The target is a STAS domain-containing protein from Streptomyces. The site is a helical surface where hydrophobic side chains lie among acidic and basic ones, and the binder is a 124-residue nanobody.

Target sequence: MSLPSYPLAGRRVIKVYDVIDIGTMARVESELFPLIRDCSARGVVIDLHAPLLTSTGIDLLLAARDLAVRHGLAWSVVARRPAPHRVTAITGTTYALGLCADLKDALRIATPPTGRC

Starting nanobody: DVQLVESGGGLVHPGGSLRLSCAASGRTFDIVAMGWFRQAPGKDREFVAAIILSNGKTYYADSVQGRFTISRDNDKNSVYLQMNSLKPEDTAVYYCAAKVWLSGVEEPEAYDYWGRGTQVTVSS

Structure prediction before any mutation:
């Protein structure tokens, strides 16, 4: 079963509710990577609803971003909860992930990901 | 399709060094990790090293940790295996492999593309 997704402003918004960890990573990637590879929109927005972001989650999202960029897609991540923002700030991965505070900021990204929000 | 071409194999004395190269071509867009496996006569193919292309994170078999180094080039289409302090036990055909899924980097069954292999012989 695929992750919930919908079109918005020329992007494919993909919603992730589960914490991405060692136990969920294989399932999440099996649903996420095909959505990126088969994406016909101009870009992808990951709408991260999960309350936590683990190191496994950061690794998966960075691989997903790299895949999206190689397919010519714009990329951003919206994190709805405070912990993902804190973890990416501490690990220095905010710009690498293209992390934004809200969907409006994410949709302003019209070119390949820059990490700026 | 993805084509993988290994080079750099050969004959070396114990304690010597070799550097293997693997060039990927074709539909490389989907590759997320690359690795090296080896197979000695009469043995199963075993994991040697892998690298995640997006972040450069590396994985090594215990038997080569500290002696071998996997690396990638800037365009992420080539990977290298620097093999130092070589032992007769390292004698094998070395295979480059590539995968489209992030999980399972040490599992040969998880790799989608394979090179033809290059012979490494460590002989006293």
């Amino acid at each position: 079963m695929s992750l919930p997704s919908y079109p918005l402003a020329g992007r494919r918004v993909i919603k992730v509710y589960d914490v991405i960890d060692i136990g969920t990573m294989a399932r999440v990637e099996s649903e996420l990577f095909p959505l990126i590879r088969d994406c016909s929109a101009r870009g992808v927005v990951i709408d991260l609803h999960a309350p936590l972001l683990t190191s496994t989650g950061i690794d998966l999202l960075l691989a997903a971003r790299d895949l999206a960029v190689r397919h010519g897609l714009a990329w951003s991540v919206v994190a709805r909860r405070p912990a993902p923002h804190r973890v990416t700030a501490i690990t220095g991965t905010t710009y690498a992930l293209g992390l934004c505070a809200d969907l409006k900021d994410a949709l302003r990204i019209a070119t390949p990901p820059t990490g700026r929000c | 399709d993805v084509q993988l071409v290994e080079s750099g194999g050969g004959l070396v004395h114990p304690g010597g060094s070799l550097r293997l190269s693997c060039a990927a071509s074709g539909r490389t867009f989907d590759i997320v990790a690359m690795g090296w496996f080896r197979q000695a006569p009469g043995k199963d193919r075993e994991f040697v090293a892998a690298i995640i292309l997006s972040n450069g994170k590396t994985y090594y078999a215990d038997s080569v940790q500290g002696r071998f180094t996997i690396s990638r080039d800037n365009d992420k289409n080539s990977v290298y295996l620097q093999m130092n302090s070589l032992k007769p036990e390292d004698t094998a055909v070395y295979y480059c492999a590539a995968k489209v899924w992030l999980s399972g980097v040490e599992e040969p069954e998880a790799y989608d593309y394979w090179g033809r292999g290059t012979q490494v012989t460590v002989s006293s």

Numbering runs sequentially along each chain, with no antibody scheme. At the start, the nanobody's CDR1 loop meets the target's R37, R70 and H71, CDR2 lies against D59, A63 and D66, and CDR3 covers the stretch from M25 to R37 while reaching L60 and A63. Every structure and effect on binding here is a computed estimate, not a measurement.

## A110K

The binder's A110 sits in CDR3 and has no steady contact with the target. Does binding survive A110K intact? Yes, and it is predicted to improve, so the mutation is kept.

The lysine finds no lasting partner on the target either, which leaves the gain unexplained.

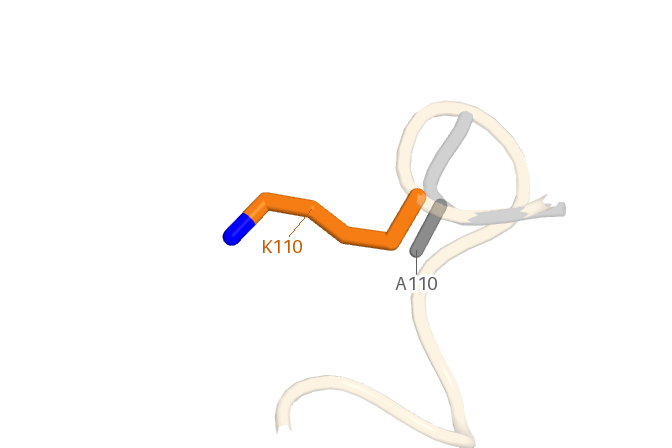
A110K has no target residue near enough to draw; close-ups show the old side chain in gray, the new one in orange and target residues in blue. Each close-up shows one of several predicted models, with close polar atoms joined by dashes; the description keeps to bonds found in a majority of the models.

## W101S

W101, in the binder's CDR3, rests against the target's E29, S30, F33 and P34. Would you expect W101S to loosen the binder's hold? Yes, the predicted hold loosens drastically, and W101 stays.

This candidate cannot be placed on the target with confidence. Serine is probably far too small to cover the surface that tryptophan's rings span.

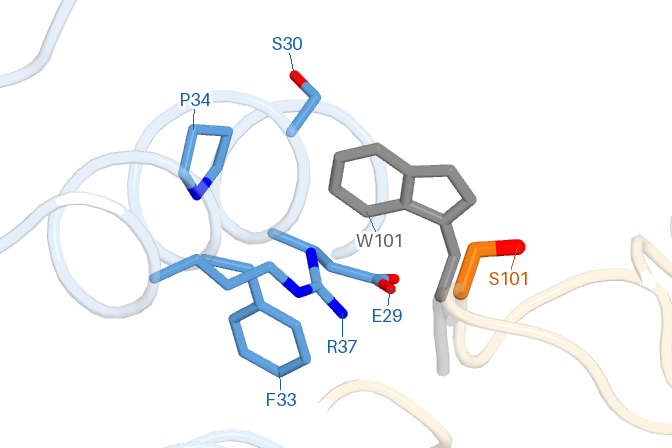
W101S is shown with the target's E29, S30, F33, P34 and R37.

## S54G

In CDR2, S54 nestles against the target's A63 and D66. Does S54G give better affinity than the best design so far? No, the computed affinity is poorer, and serine remains.

Glycine only grazes D66, and the binder's neighboring N55 loses a hydrogen bond to the target's D59. Removing the side chain may both cost packing and make the loop floppier.

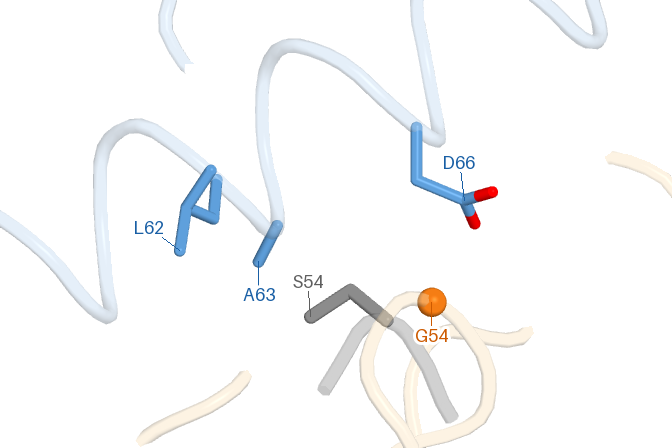
S54G appears beside the target's L62, A63 and D66.

## W101Q

This candidate puts glutamine in place of the tryptophan lying over the target's E29, S30, F33 and P34. Is W101Q a stronger binder than the best design so far? No, it is predicted to be much weaker and is dropped.

No reliable binding arrangement emerges. Glutamine is longer than serine, but a flexible polar chain seems a poor substitute for a broad aromatic face.

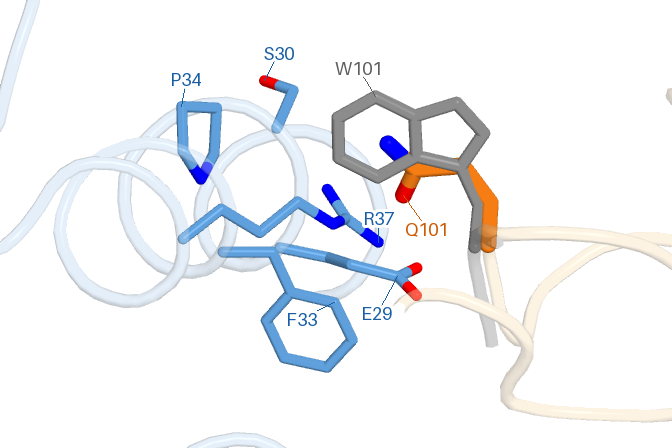
W101Q is drawn with target residues E29, S30, F33, P34 and R37.

## N55G

N55, in the binder's CDR2, hydrogen-bonds to the target's D59. Does N55G push affinity up or down? Down, according to the prediction, so asparagine stays.

Glycine has no steady target contact. The binder's S54 picks up a hydrogen bond to the backbone of the target's L62, but that apparently cannot make up for losing a donor to D59.

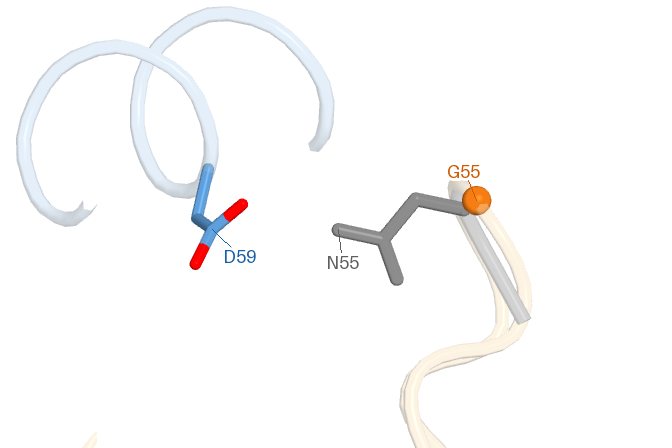
N55G is shown next to the target's D59.

## V105L

The binder's V105 is a CDR3 residue with no consistent target contact. Is V105L a gain, a loss or a wash? It is a predicted gain, and it joins A110K in the best design so far.

Leucine makes no steady contact either, but the binder's L102 now also touches the target's D59. The larger side chain may help indirectly by adjusting how the loop sits.

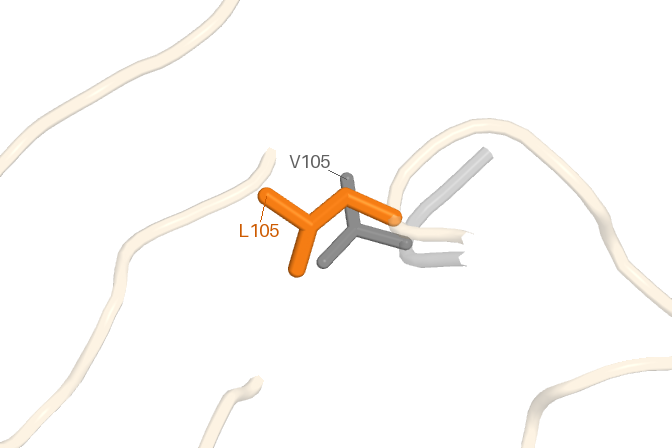
V105L is shown with no target residue close enough to draw.

## L102Y

L102, in CDR3, fits against the target's M25, D59, L60 and A63, and its backbone hydrogen-bonds to E29. Does binding survive L102Y intact? No, modelled binding weakens sharply, and leucine is retained.

Tyrosine keeps most of those contacts but trades D59 for F33. Elsewhere, the binder's D30 loses its backbone hydrogen bond to the target's R37, while the target's D59 loses its hydrogen bond with N55 and its packing with K57 of the binder. The bulky ring probably nudges the other loops out of place.

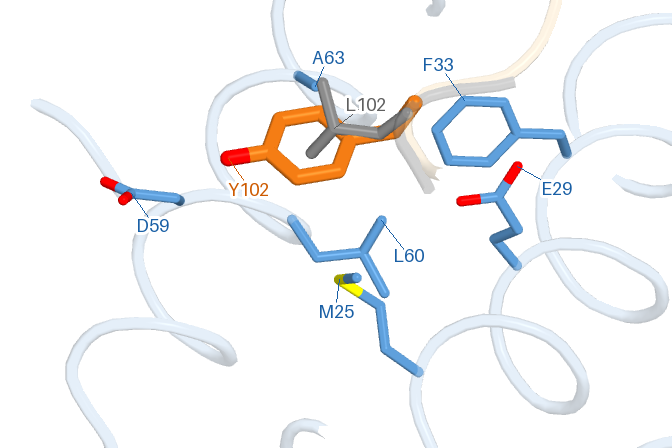
L102Y sits among the target's M25, E29, F33, D59, L60 and A63.

## D30Y

D30, in CDR1, holds the target's R37 through a salt bridge, packing and a backbone hydrogen bond, and it also hydrogen-bonds to H71. Would you expect D30Y to loosen the binder's hold? Yes, the computed hold is far looser, so aspartate stays.

Tyrosine leans on R37 and H71 but makes none of the polar bonds. The binder's V32 gains contact with the target's L67, yet packing seems unable to replace a well-placed negative charge.

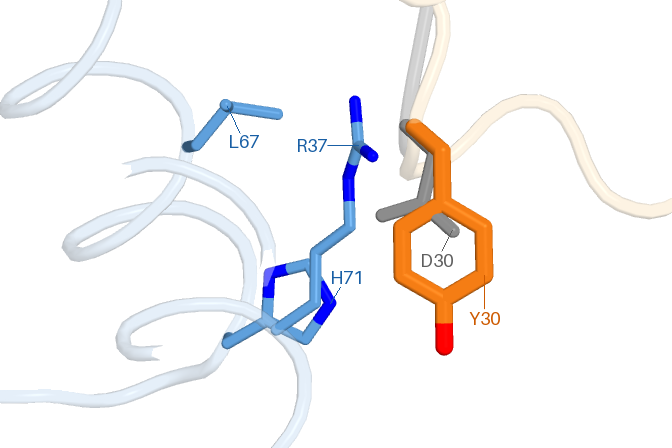
D30Y is drawn with the target's R37, L67 and H71.

## F29I

Next door in CDR1, F29 lies against the target's H71. Does F29I give better affinity than the best design so far? Yes, predicted affinity is better, and F29I is carried forward with A110K and V105L.

Isoleucine touches both H71 and R70 of the target. Its backbone hydrogen-bonds to R70, while the binder's T28 loses its own such bond. The compact, branched side chain may fit better along arginine's hydrocarbon stem.

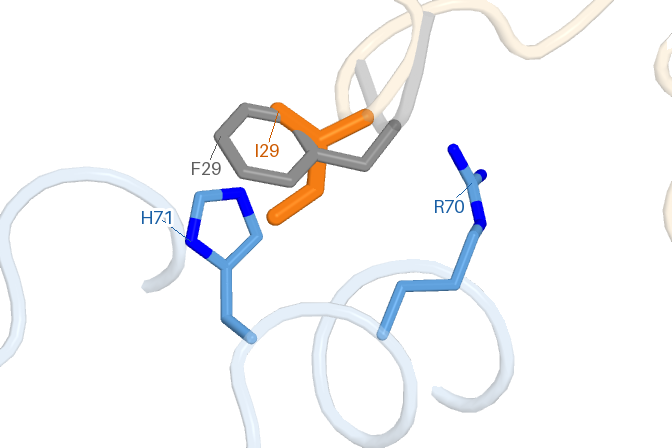
F29I appears with the target's R70 and H71.

## W101S on the updated design

With V105L and F29I now in place, the binder's W101 still covers the target's E29, S30, F33 and P34. Is W101S a stronger binder than the best design so far? No, it is again predicted to be far weaker and is discarded.

Serine merely brushes E29. The binder's L102 gains packing with the target's E29 but loses D59, and the binder's S103 no longer rests on the target's M25 and A26. This suggests that tryptophan also helps seat its neighbors.

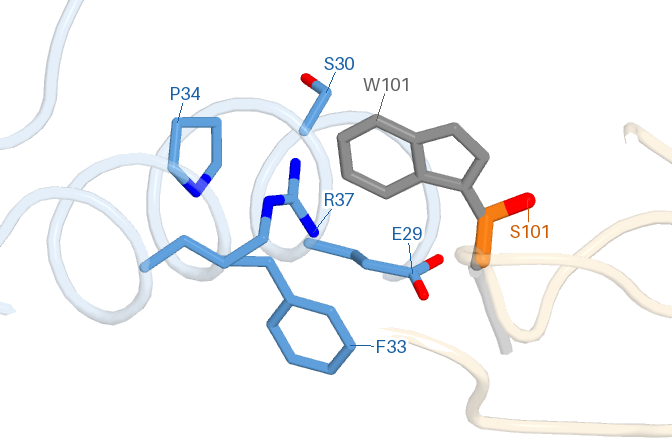
W101S is pictured alongside target residues E29, S30, F33, P34 and R37.

## D112E

D112, late in the binder's CDR3, has no stable contact with the target. Does D112E push affinity up or down? Neither, it seems: predicted affinity is about the same, and the mutation is not adopted.

Glutamate has no steady partner on the target either. Keeping the charge and adding one carbon probably changes little here.

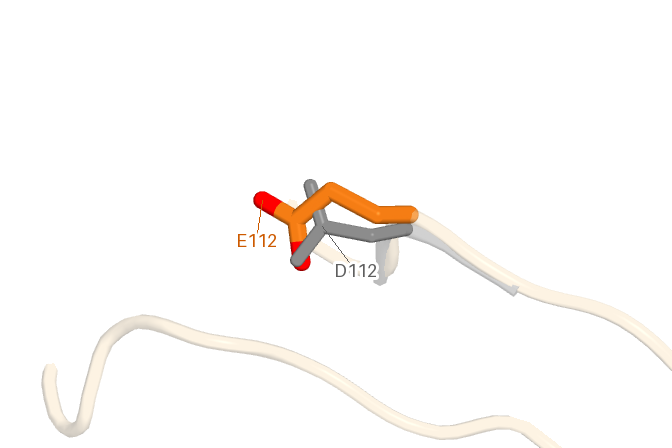
D112E is shown without target residues, as none is near enough.

## T28I

T28, in CDR1, now only skims the target's R70. Is T28I a gain, a loss or a wash? It is roughly a wash in the prediction, so threonine remains.

Isoleucine makes the same glancing contact, so its extra hydrophobic surface presumably has little to bury itself against.

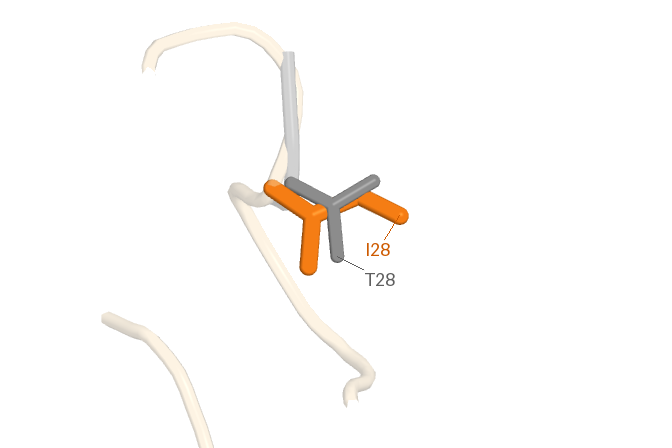
T28I is drawn beside the target's R70.

## I29D

The binder's I29 rests against the target's R70 and H71, with a backbone hydrogen bond to R70. Does binding survive I29D intact? No, it is predicted to weaken, and isoleucine stays.

Aspartate keeps the backbone bond, and the binder's T28 regains its own, but the packing disappears and no salt bridge to R70 forms. Despite the nearby positive charge, this position appears to prefer nonpolar contact.

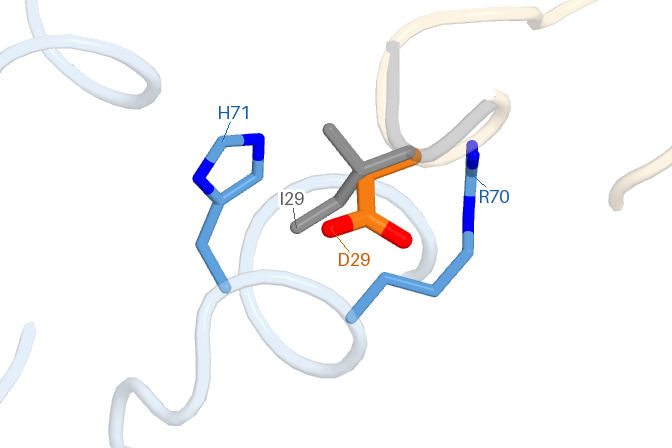
I29D is shown with target residues R70 and H71.

## W101E

Here glutamate replaces the CDR3 tryptophan that spans the target's E29, S30, F33 and P34. Would you expect W101E to loosen the binder's hold? Yes, the modelled hold loosens greatly, and the candidate is set aside.

The new negative charge lands near the target's E29, where it is probably repelled. The binder also loses D30's salt bridge to R37, L102's contact with D59 and S103's with M25. Since neutral serine and glutamine fare very poorly too, the missing rings are likely the shared problem.

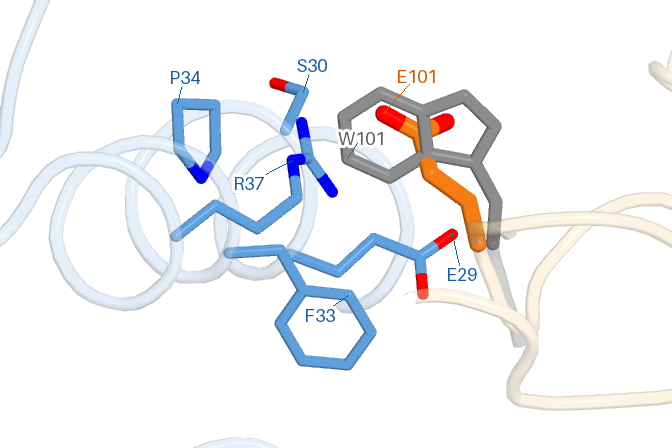
W101E appears with the target's E29, S30, F33, P34 and R37.

## L102R

The binder's L102 is tucked among the target's M25, D59, L60 and A63, its backbone bonded to E29. Does L102R give better affinity than the best design so far? No, the expected affinity is far poorer, so leucine stays.

The prediction settles on no trustworthy placement for this candidate. Even with D59 nearby, a long, charged arginine probably suits this mostly hydrophobic patch badly.

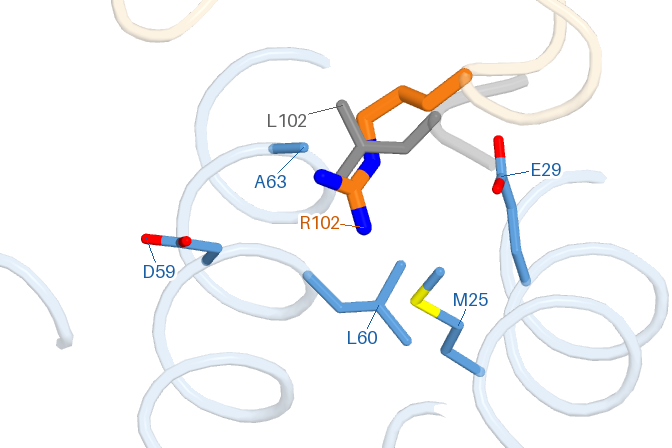
L102R is drawn among the target's M25, E29, D59, L60 and A63.

## What this target wants

The best design overall is F29I+V105L+A110K. It is predicted to bind far better than the starting nanobody, and its interface is modelled with confidence.

Final sequence: DVQLVESGGGLVHPGGSLRLSCAASGRTIDIVAMGWFRQAPGKDREFVAAIILSNGKTYYADSVQGRFTISRDNDKNSVYLQMNSLKPEDTAVYYCAAKVWLSGLEEPEKYDYWGRGTQVTVSS

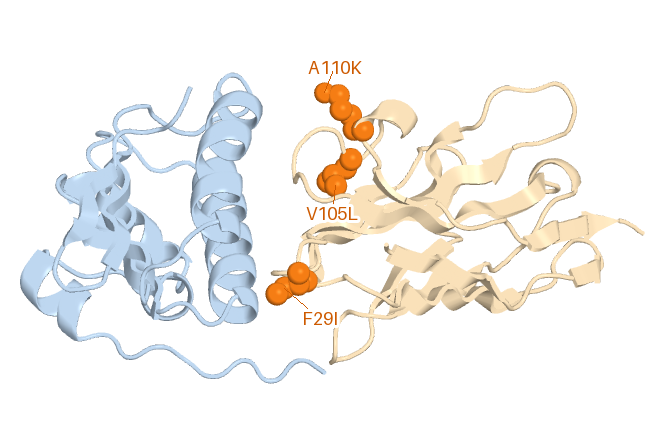
The final complex shows the target in pale blue and the binder in pale orange, with the side chains of F29I, V105L and A110K as orange spheres.

The predictions favor two anchors in the binder's CDR3: tryptophan at 101, spread over the target's E29, S30, F33 and P34, and leucine at 102, fitted against M25, L60 and A63. In CDR1 they favor aspartate at 30, paired with the target's R37 and H71, and a branched hydrophobic residue at 29, against R70 and H71. In CDR2, they prefer to keep S54 for close packing and N55 as a hydrogen-bond donor to the target's D59.

Leucine at binder position 105 and lysine at 110 improve predicted binding without steady target contact, while positions 28 and 112 tolerate the one mutation tried at each. The predictions argue against glycine at 54 or 55 and aspartate at 29. They argue most strongly against smaller polar or acidic residues at 101, bulkier or charged ones at 102, and trading the negative charge at 30 for an aromatic ring.